A protein surface that mixes nonpolar side chains with acidic ones poses a particular chemical problem: a binder has to cover the nonpolar groups without stripping water from carboxylates that it cannot pair. The largely helical site on the bacterial ribonuclease VapC was such a surface, and it was examined through single swaps in a 74-residue minibinder. All structures and binding changes described here were computed predictions, not experimental observations.

The target sequence was: MTVVVDASVVVAALVDAGSAGTWAEDLLQSEPLAAPHLMPVEAANIVRRAAIAGDISTDVAALAHMDLVTLPVELFPYEPFAPRVWELHRNLTAYEAWYVSLAEALGASLATLDGRLRRSSGPRCRFLAPANRPSRRPKAQ

The starting binder was: GIDPKVIEVLDLIELASENLRTGIYTYQQLIDIHDRLAQLYGELAEENPGDADYYNRRKRVNERKANFWRRAAQ

Folding the sequences together gives this model.
Amino acid sequence: MTVVVDASVVVAALVDAGSAGTWAEDLLQSEPLAAPHLMPVEAANIVRRAAIAGDISTDVAALAHMDLVTLPVELFPYEPFAPRVWELHRNLTAYEAWYVSLAEALGASLATLDGRLRRSSGPRCRFLAPANRPSRRPKAQ
Amino acid sequence: GIDPKVIEVLDLIELASENLRTGIYTYQQLIDIHDRLAQLYGELAEENPGDADYYNRRKRVNERKANFWRRAAQ
């Protein structure tokens, strides 16, 4: 079944050596993927910051960016989801609400490493997350 | 300086990605692409201990993809 993936899950699949990375990699390999058009930009910026900080080498960053660009994911524009995003705006950022609205519209689960989003009120989609949280990197916001 | 192995990996990733759009490669060509990628990632892991966990993960991804295409070719 299609899964909506946020940037944190994608970056974990690309570069995280730990259990969150393994979980994310398996998810990306086993399911059809969807995301808002913003997702690749958010993921690229996380990779960029990790490289600037020295958390990954420049070679790894280049390889991760190529894997991101070539990832088979169906990308969706904002406008069709704007009404539902606005219904959620008191509880969620517009970024979060876009991912949630897409997952609701597709009848898909939303994969995220953000426990706060998973516990929020308002979303009507299911969430997918690993048993353990990643401990190595801040989440994109 | 970019490592020549990294350059070859980037080229092979683009090649494999092109097949998703075009479907022009045989199953054997896809097997060969992913076997070569797995080999290169294994070598990069040995040469770069600080990145070895990353490179070994990419090696395993490509081993699974090569095996998928081997099964499809049967």

Each mutant was compared with the baseline, the best design up to that point. In the starting design, binder helix 1 lay against target L63, M66 and T70, while helix 3 reached toward target V15, A17 and E25.

Swapping R to I at position 58 probably impaired binding severely, according to the prediction, and was not kept. The helix 3 arginine had formed a salt bridge with target D67, which isoleucine could not supply. The mutant could not be placed reliably on the target, so the lost charge pair was only an inferred cause.

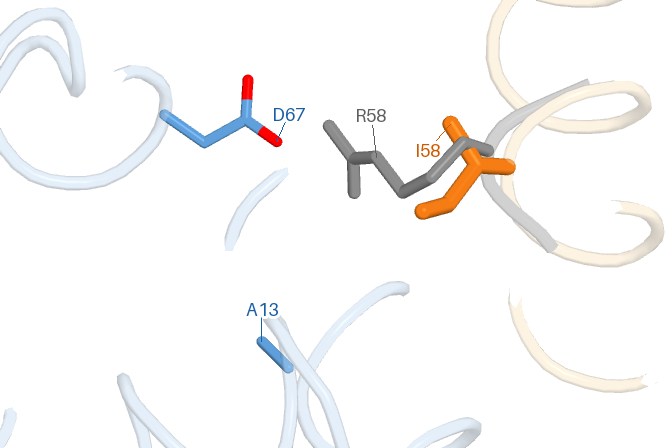
R to I at position 58, overlaid on the baseline pose, with the old side chain gray, the new one orange and target A13 and D67 blue. The close-ups each come from a single predicted structure, whose polar contacts are dashed; a bond that most other predictions lack is treated as absent in the text.

The predicted effect of R to M at position 57 was improved target engagement, and this mutant became the baseline. The helix 3 arginine had hydrogen-bonded to the backbone of target A12, A13 and D16 and paired with E25. Methionine instead rested against target V15 and A17, while binder R58 gained a hydrogen bond to the backbone of target A13. A flexible nonpolar chain may have covered this patch at a lower desolvation cost.

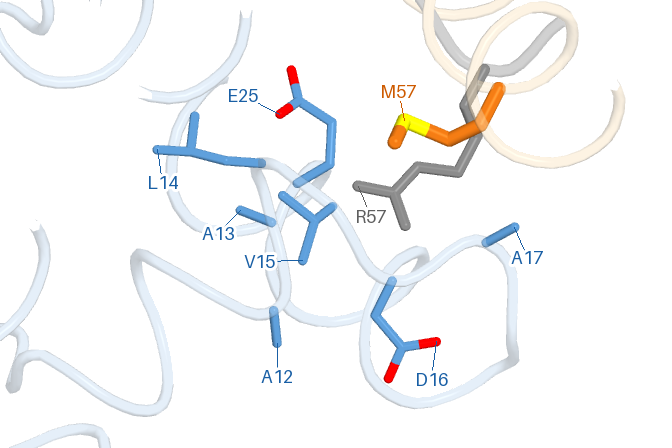
R to M at position 57, with target A12 through A17 and E25.

Changing E to I at position 14 made modelled binding no different, and the baseline stood. The helix 1 glutamate had no lasting target partner, whereas isoleucine reached target M66. An added nonpolar contact was evidently not sufficient for a gain.

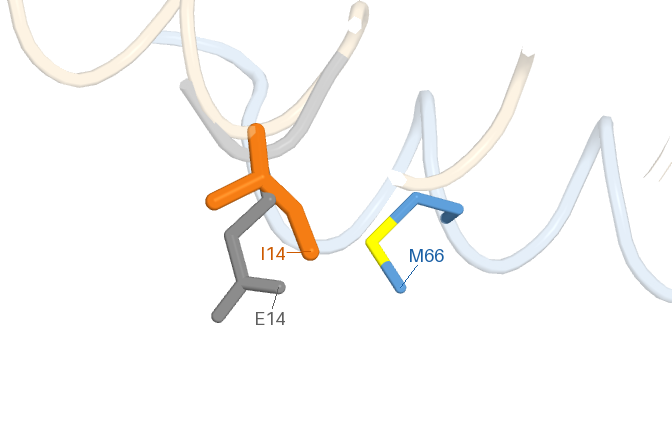
E to I at position 14, with target M66.

For the mutant with Y to E at position 54, predicted affinity declined sharply, and tyrosine was retained. Its ring had extended from helix 3 across target V15, V60 and L63. No dependable bound arrangement emerged for glutamate, which presumably removed that cover and brought a charge to a nonpolar patch.

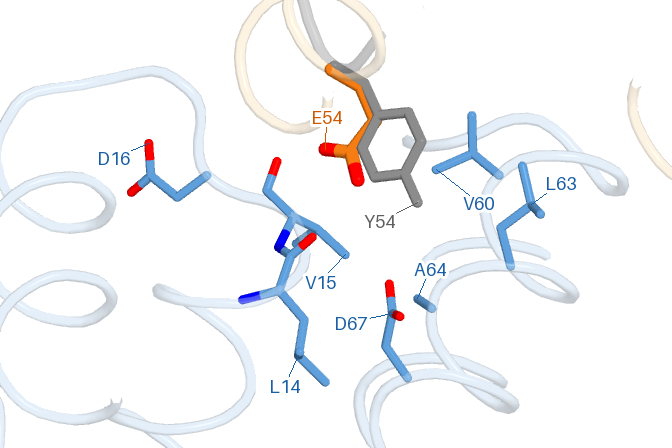
Y to E at position 54, overlaid on the baseline pose, with target residues including V15, V60, L63 and D67.

With K to Y at position 65, computed affinity was compromised, so lysine stayed. Both side chains leaned from helix 3 against target Q29, and the contacts did not explain the loss.

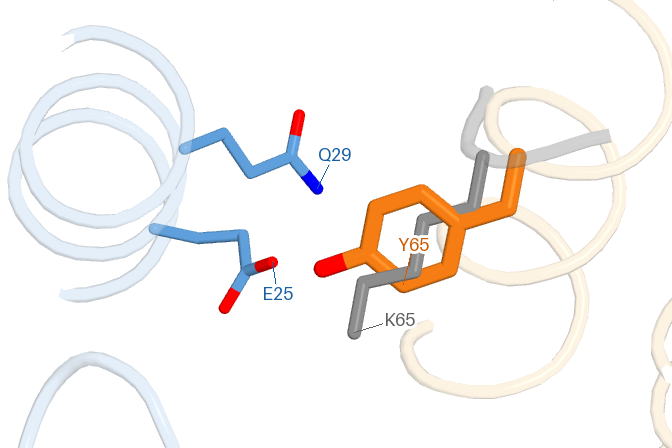
K to Y at position 65, with target E25 and Q29.

Swapping L to W at position 20 probably made no difference to modelled binding and was not adopted. Both residues met target P72 from helix 1, and the larger ring found no additional partner.

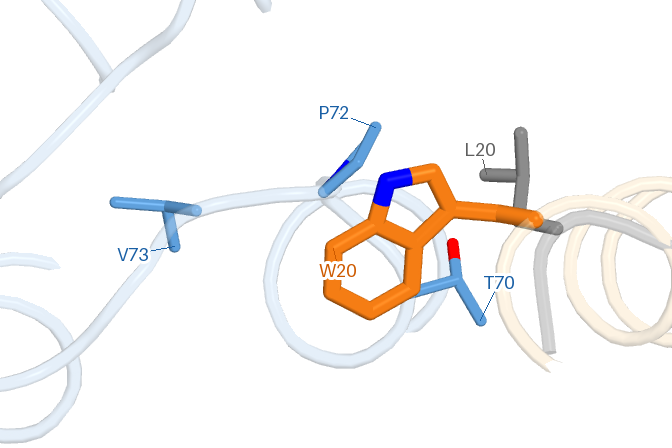
L to W at position 20, with target T70, P72 and V73.

The effect of I to L at position 2 was a gain in predicted engagement, and the swap was carried forward. In the binder's N-terminal loop, isoleucine had made no persistent contact, but leucine settled against target D59 and A62. Moving the branch point away from the backbone may have allowed a closer fit, although binder D3 also came near the like charge of target D59.

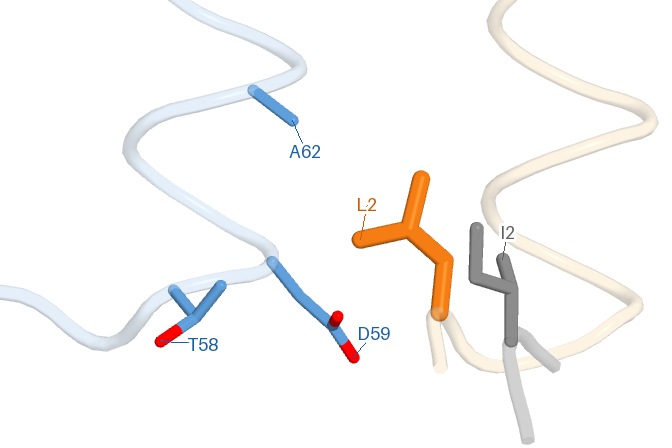
I to L at position 2, with target T58, D59 and A62.

Changing V to A at position 9 made predicted binding much stronger, giving a new baseline. Valine in helix 1 had pressed on target L63, which alanine only grazed. Elsewhere, binder L2 gained contact with target T58, binder L10 with target A62 and binder Y41 with target L63, while binder L20 left target P72. The smaller side chain plausibly let its neighbors seat more closely around the target helix.

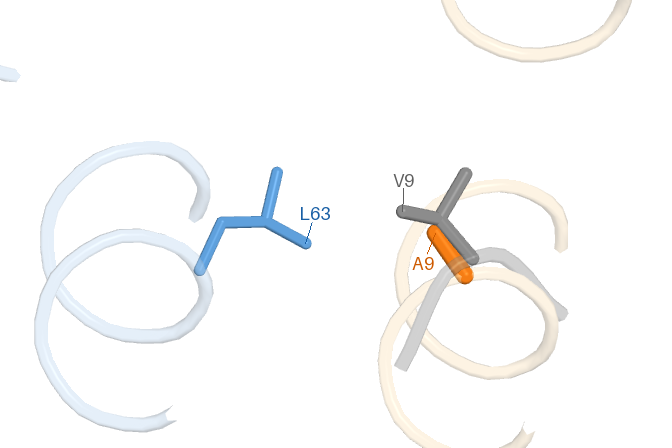
V to A at position 9, with target L63.

For the mutant with L to Y at position 10, computed affinity declined, and leucine was kept. This helix 1 residue had touched target A62, L63 and M66. Tyrosine lost target L63, as did binder Y41 and Y55. New contacts from binder I13, E14 and L20 to target D67, M66 and P72, respectively, did not compensate, suggesting that the ring disturbed a close fit.

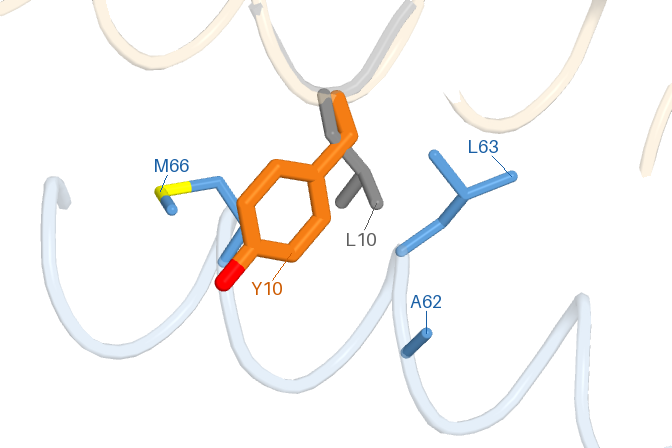
L to Y at position 10, with target A62, L63 and M66.

With K to I at position 65, predicted affinity was severely compromised, and the swap was dropped. Lysine only brushed target Q29 in this baseline, as did isoleucine, so the contacts again offered no explanation.

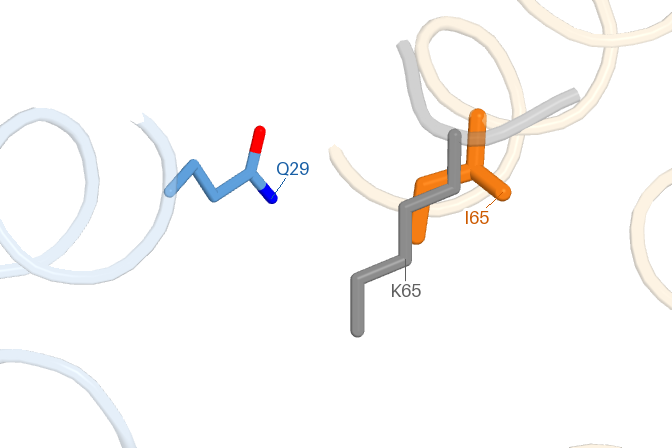
K to I at position 65, with target Q29.

Swapping Y to R at position 41 probably impaired binding, as modelled, and the baseline was retained. The helix 2 tyrosine had lain against target L63, whereas arginine formed a salt bridge with target D67, and binder R58 gained contact with target L14. A second positive partner for that aspartate was apparently worth less than the nonpolar cover it replaced.

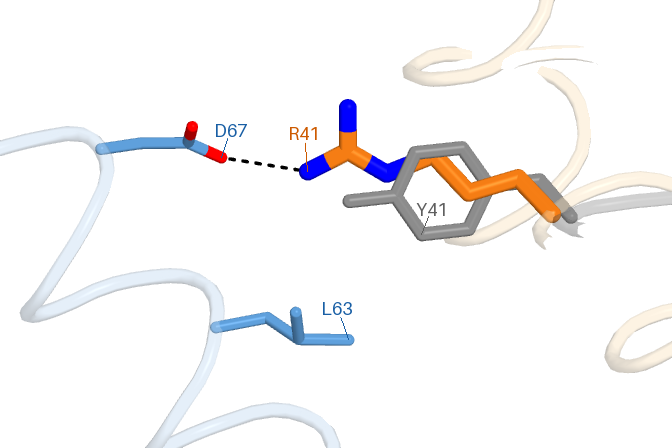
Y to R at position 41, with target L63 and D67.

Predicted engagement after S to D at position 17 was comparable to the baseline, so serine stayed. Both short side chains sat against target T70 from helix 1, and the added charge found no partner.

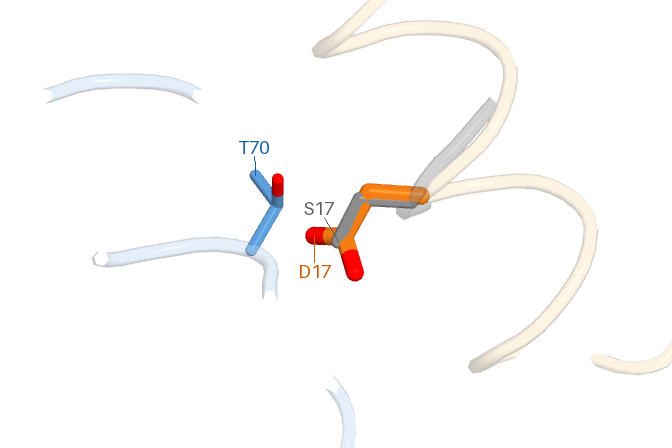
S to D at position 17, with target T70.

Changing Q to E at position 28 made computed binding no different and was not carried forward. Neither residue at this helix 2 position held a contact with the target.

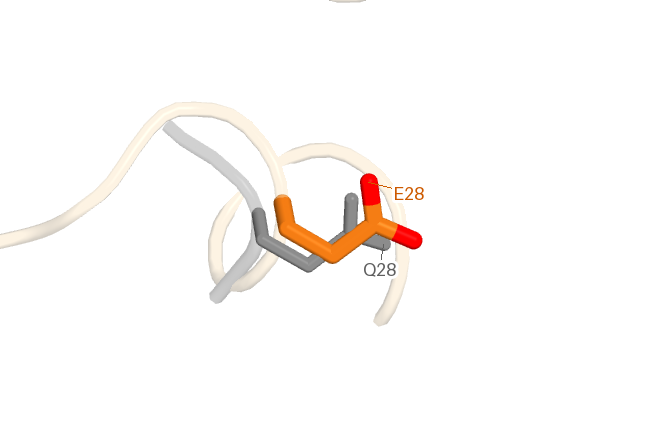
Q to E at position 28, with no target residue near enough to be drawn.

For the mutant with D to P at position 3, predicted affinity held steady, leaving the baseline in place. In the binder's loop, proline replaced a like-charge approach to target D59 with a packing contact. However, binder L2 lost target T58 and binder L10 lost target A62, which may have offset any relief from repulsion.

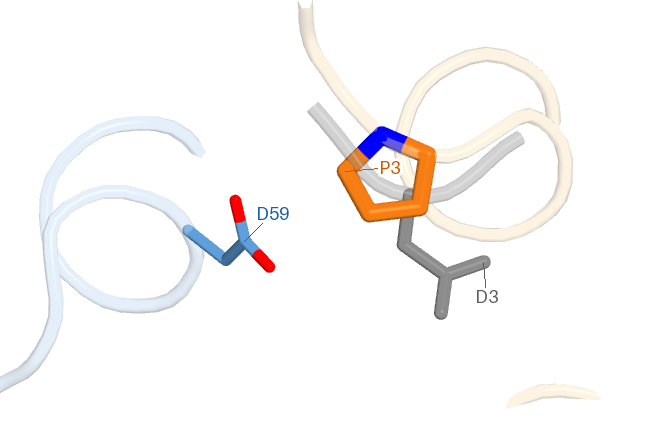
D to P at position 3, with target D59.

With L to H at position 2, modelled affinity was essentially unaltered, and leucine remained. Histidine gave up the contacts with target T58 and A62 but stayed against target D59 and hydrogen-bonded to it, apparently an even exchange.

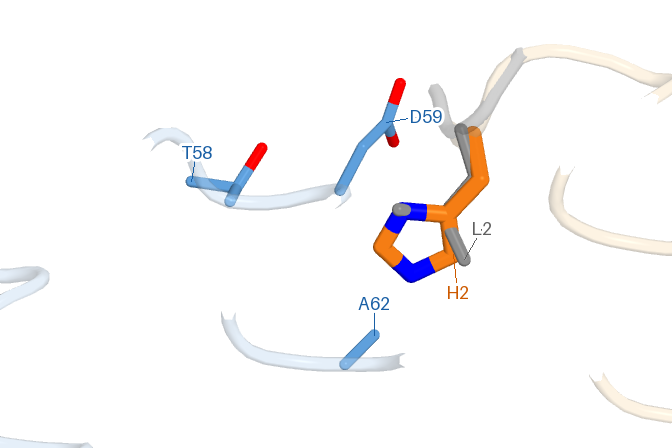
L to H at position 2, with target T58, D59 and A62.

Swapping D to S at position 53 probably made no difference to predicted binding and was set aside. Both helix 3 residues merely skimmed target A17, consistent with a peripheral role.

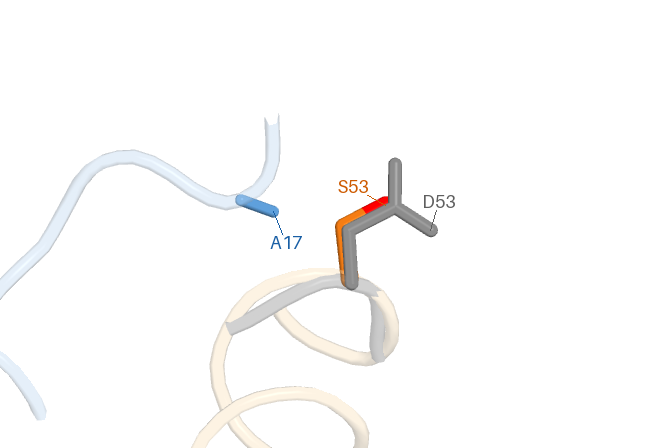
D to S at position 53, with target A17.

The computed effect of L to F at position 10 was greatly reduced engagement, and the swap was rejected. Phenylalanine still met target A62, L63 and M66, but binder L2 lost target T58 and A62. Binder D3 also drew away from target D59, and binder L20 regained target P72. As with tyrosine, aromatic bulk seemed to shift the binder at the expense of neighboring contacts.

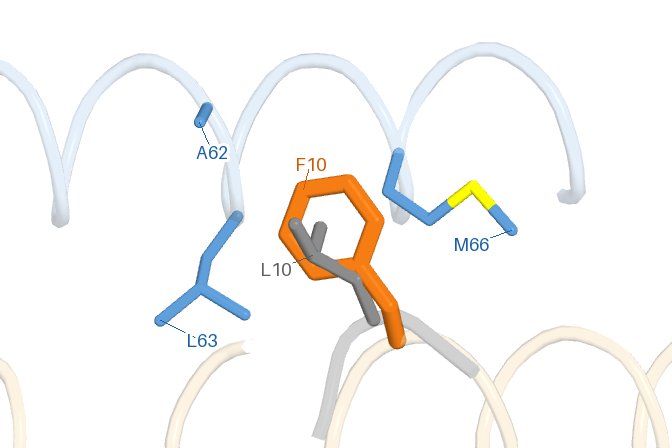
L to F at position 10, with target A62, L63 and M66.

Changing V to I at position 61 made predicted binding no different, and valine was retained. Both helix 3 residues rested on target E25, with no new partner for the extra carbon.

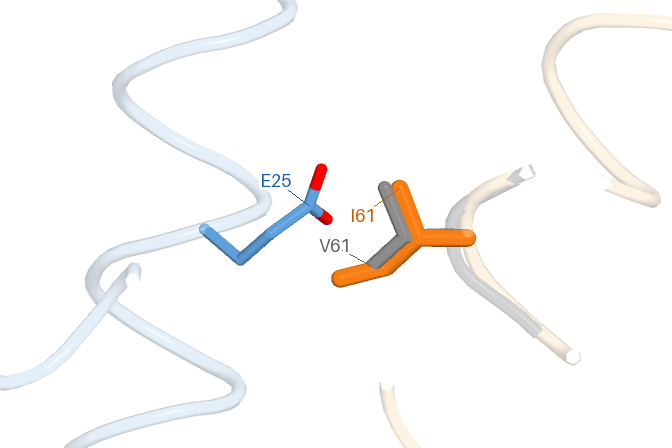
V to I at position 61, with target E25.

The best design overall combined R to M at position 57, I to L at position 2 and V to A at position 9. It was predicted to bind far better than the start, and its interface was modelled with confidence.

Its sequence was: GLDPKVIEALDLIELASENLRTGIYTYQQLIDIHDRLAQLYGELAEENPGDADYYNMRKRVNERKANFWRRAAQ

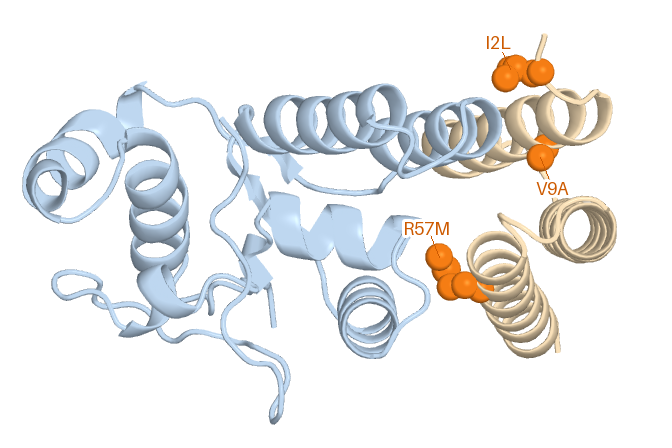
The whole final complex, with the target pale blue, the binder pale orange and the side chains that differ from the start as orange spheres.

Taken together, the predictions favored a binder that enclosed target L63 and its nonpolar neighbors while pairing target D67. On the binder, this meant aromatic cover from Y54 and Y41, a positive charge at R58, leucine at position 10 and a small residue at position 9. Methionine was preferred to arginine at position 57, and leucine or histidine suited position 2. Binder V6, I13, D51, Y55 and R64 also contacted the target but were never varied, while positions 3, 14, 17, 20, 28, 53 and 61 each tolerated the one swap tried. The predictions disfavored aromatic rings at position 10, charged replacements for Y41 or Y54, loss of the R58 salt bridge and, for reasons the contacts left open, tyrosine or isoleucine in place of K65.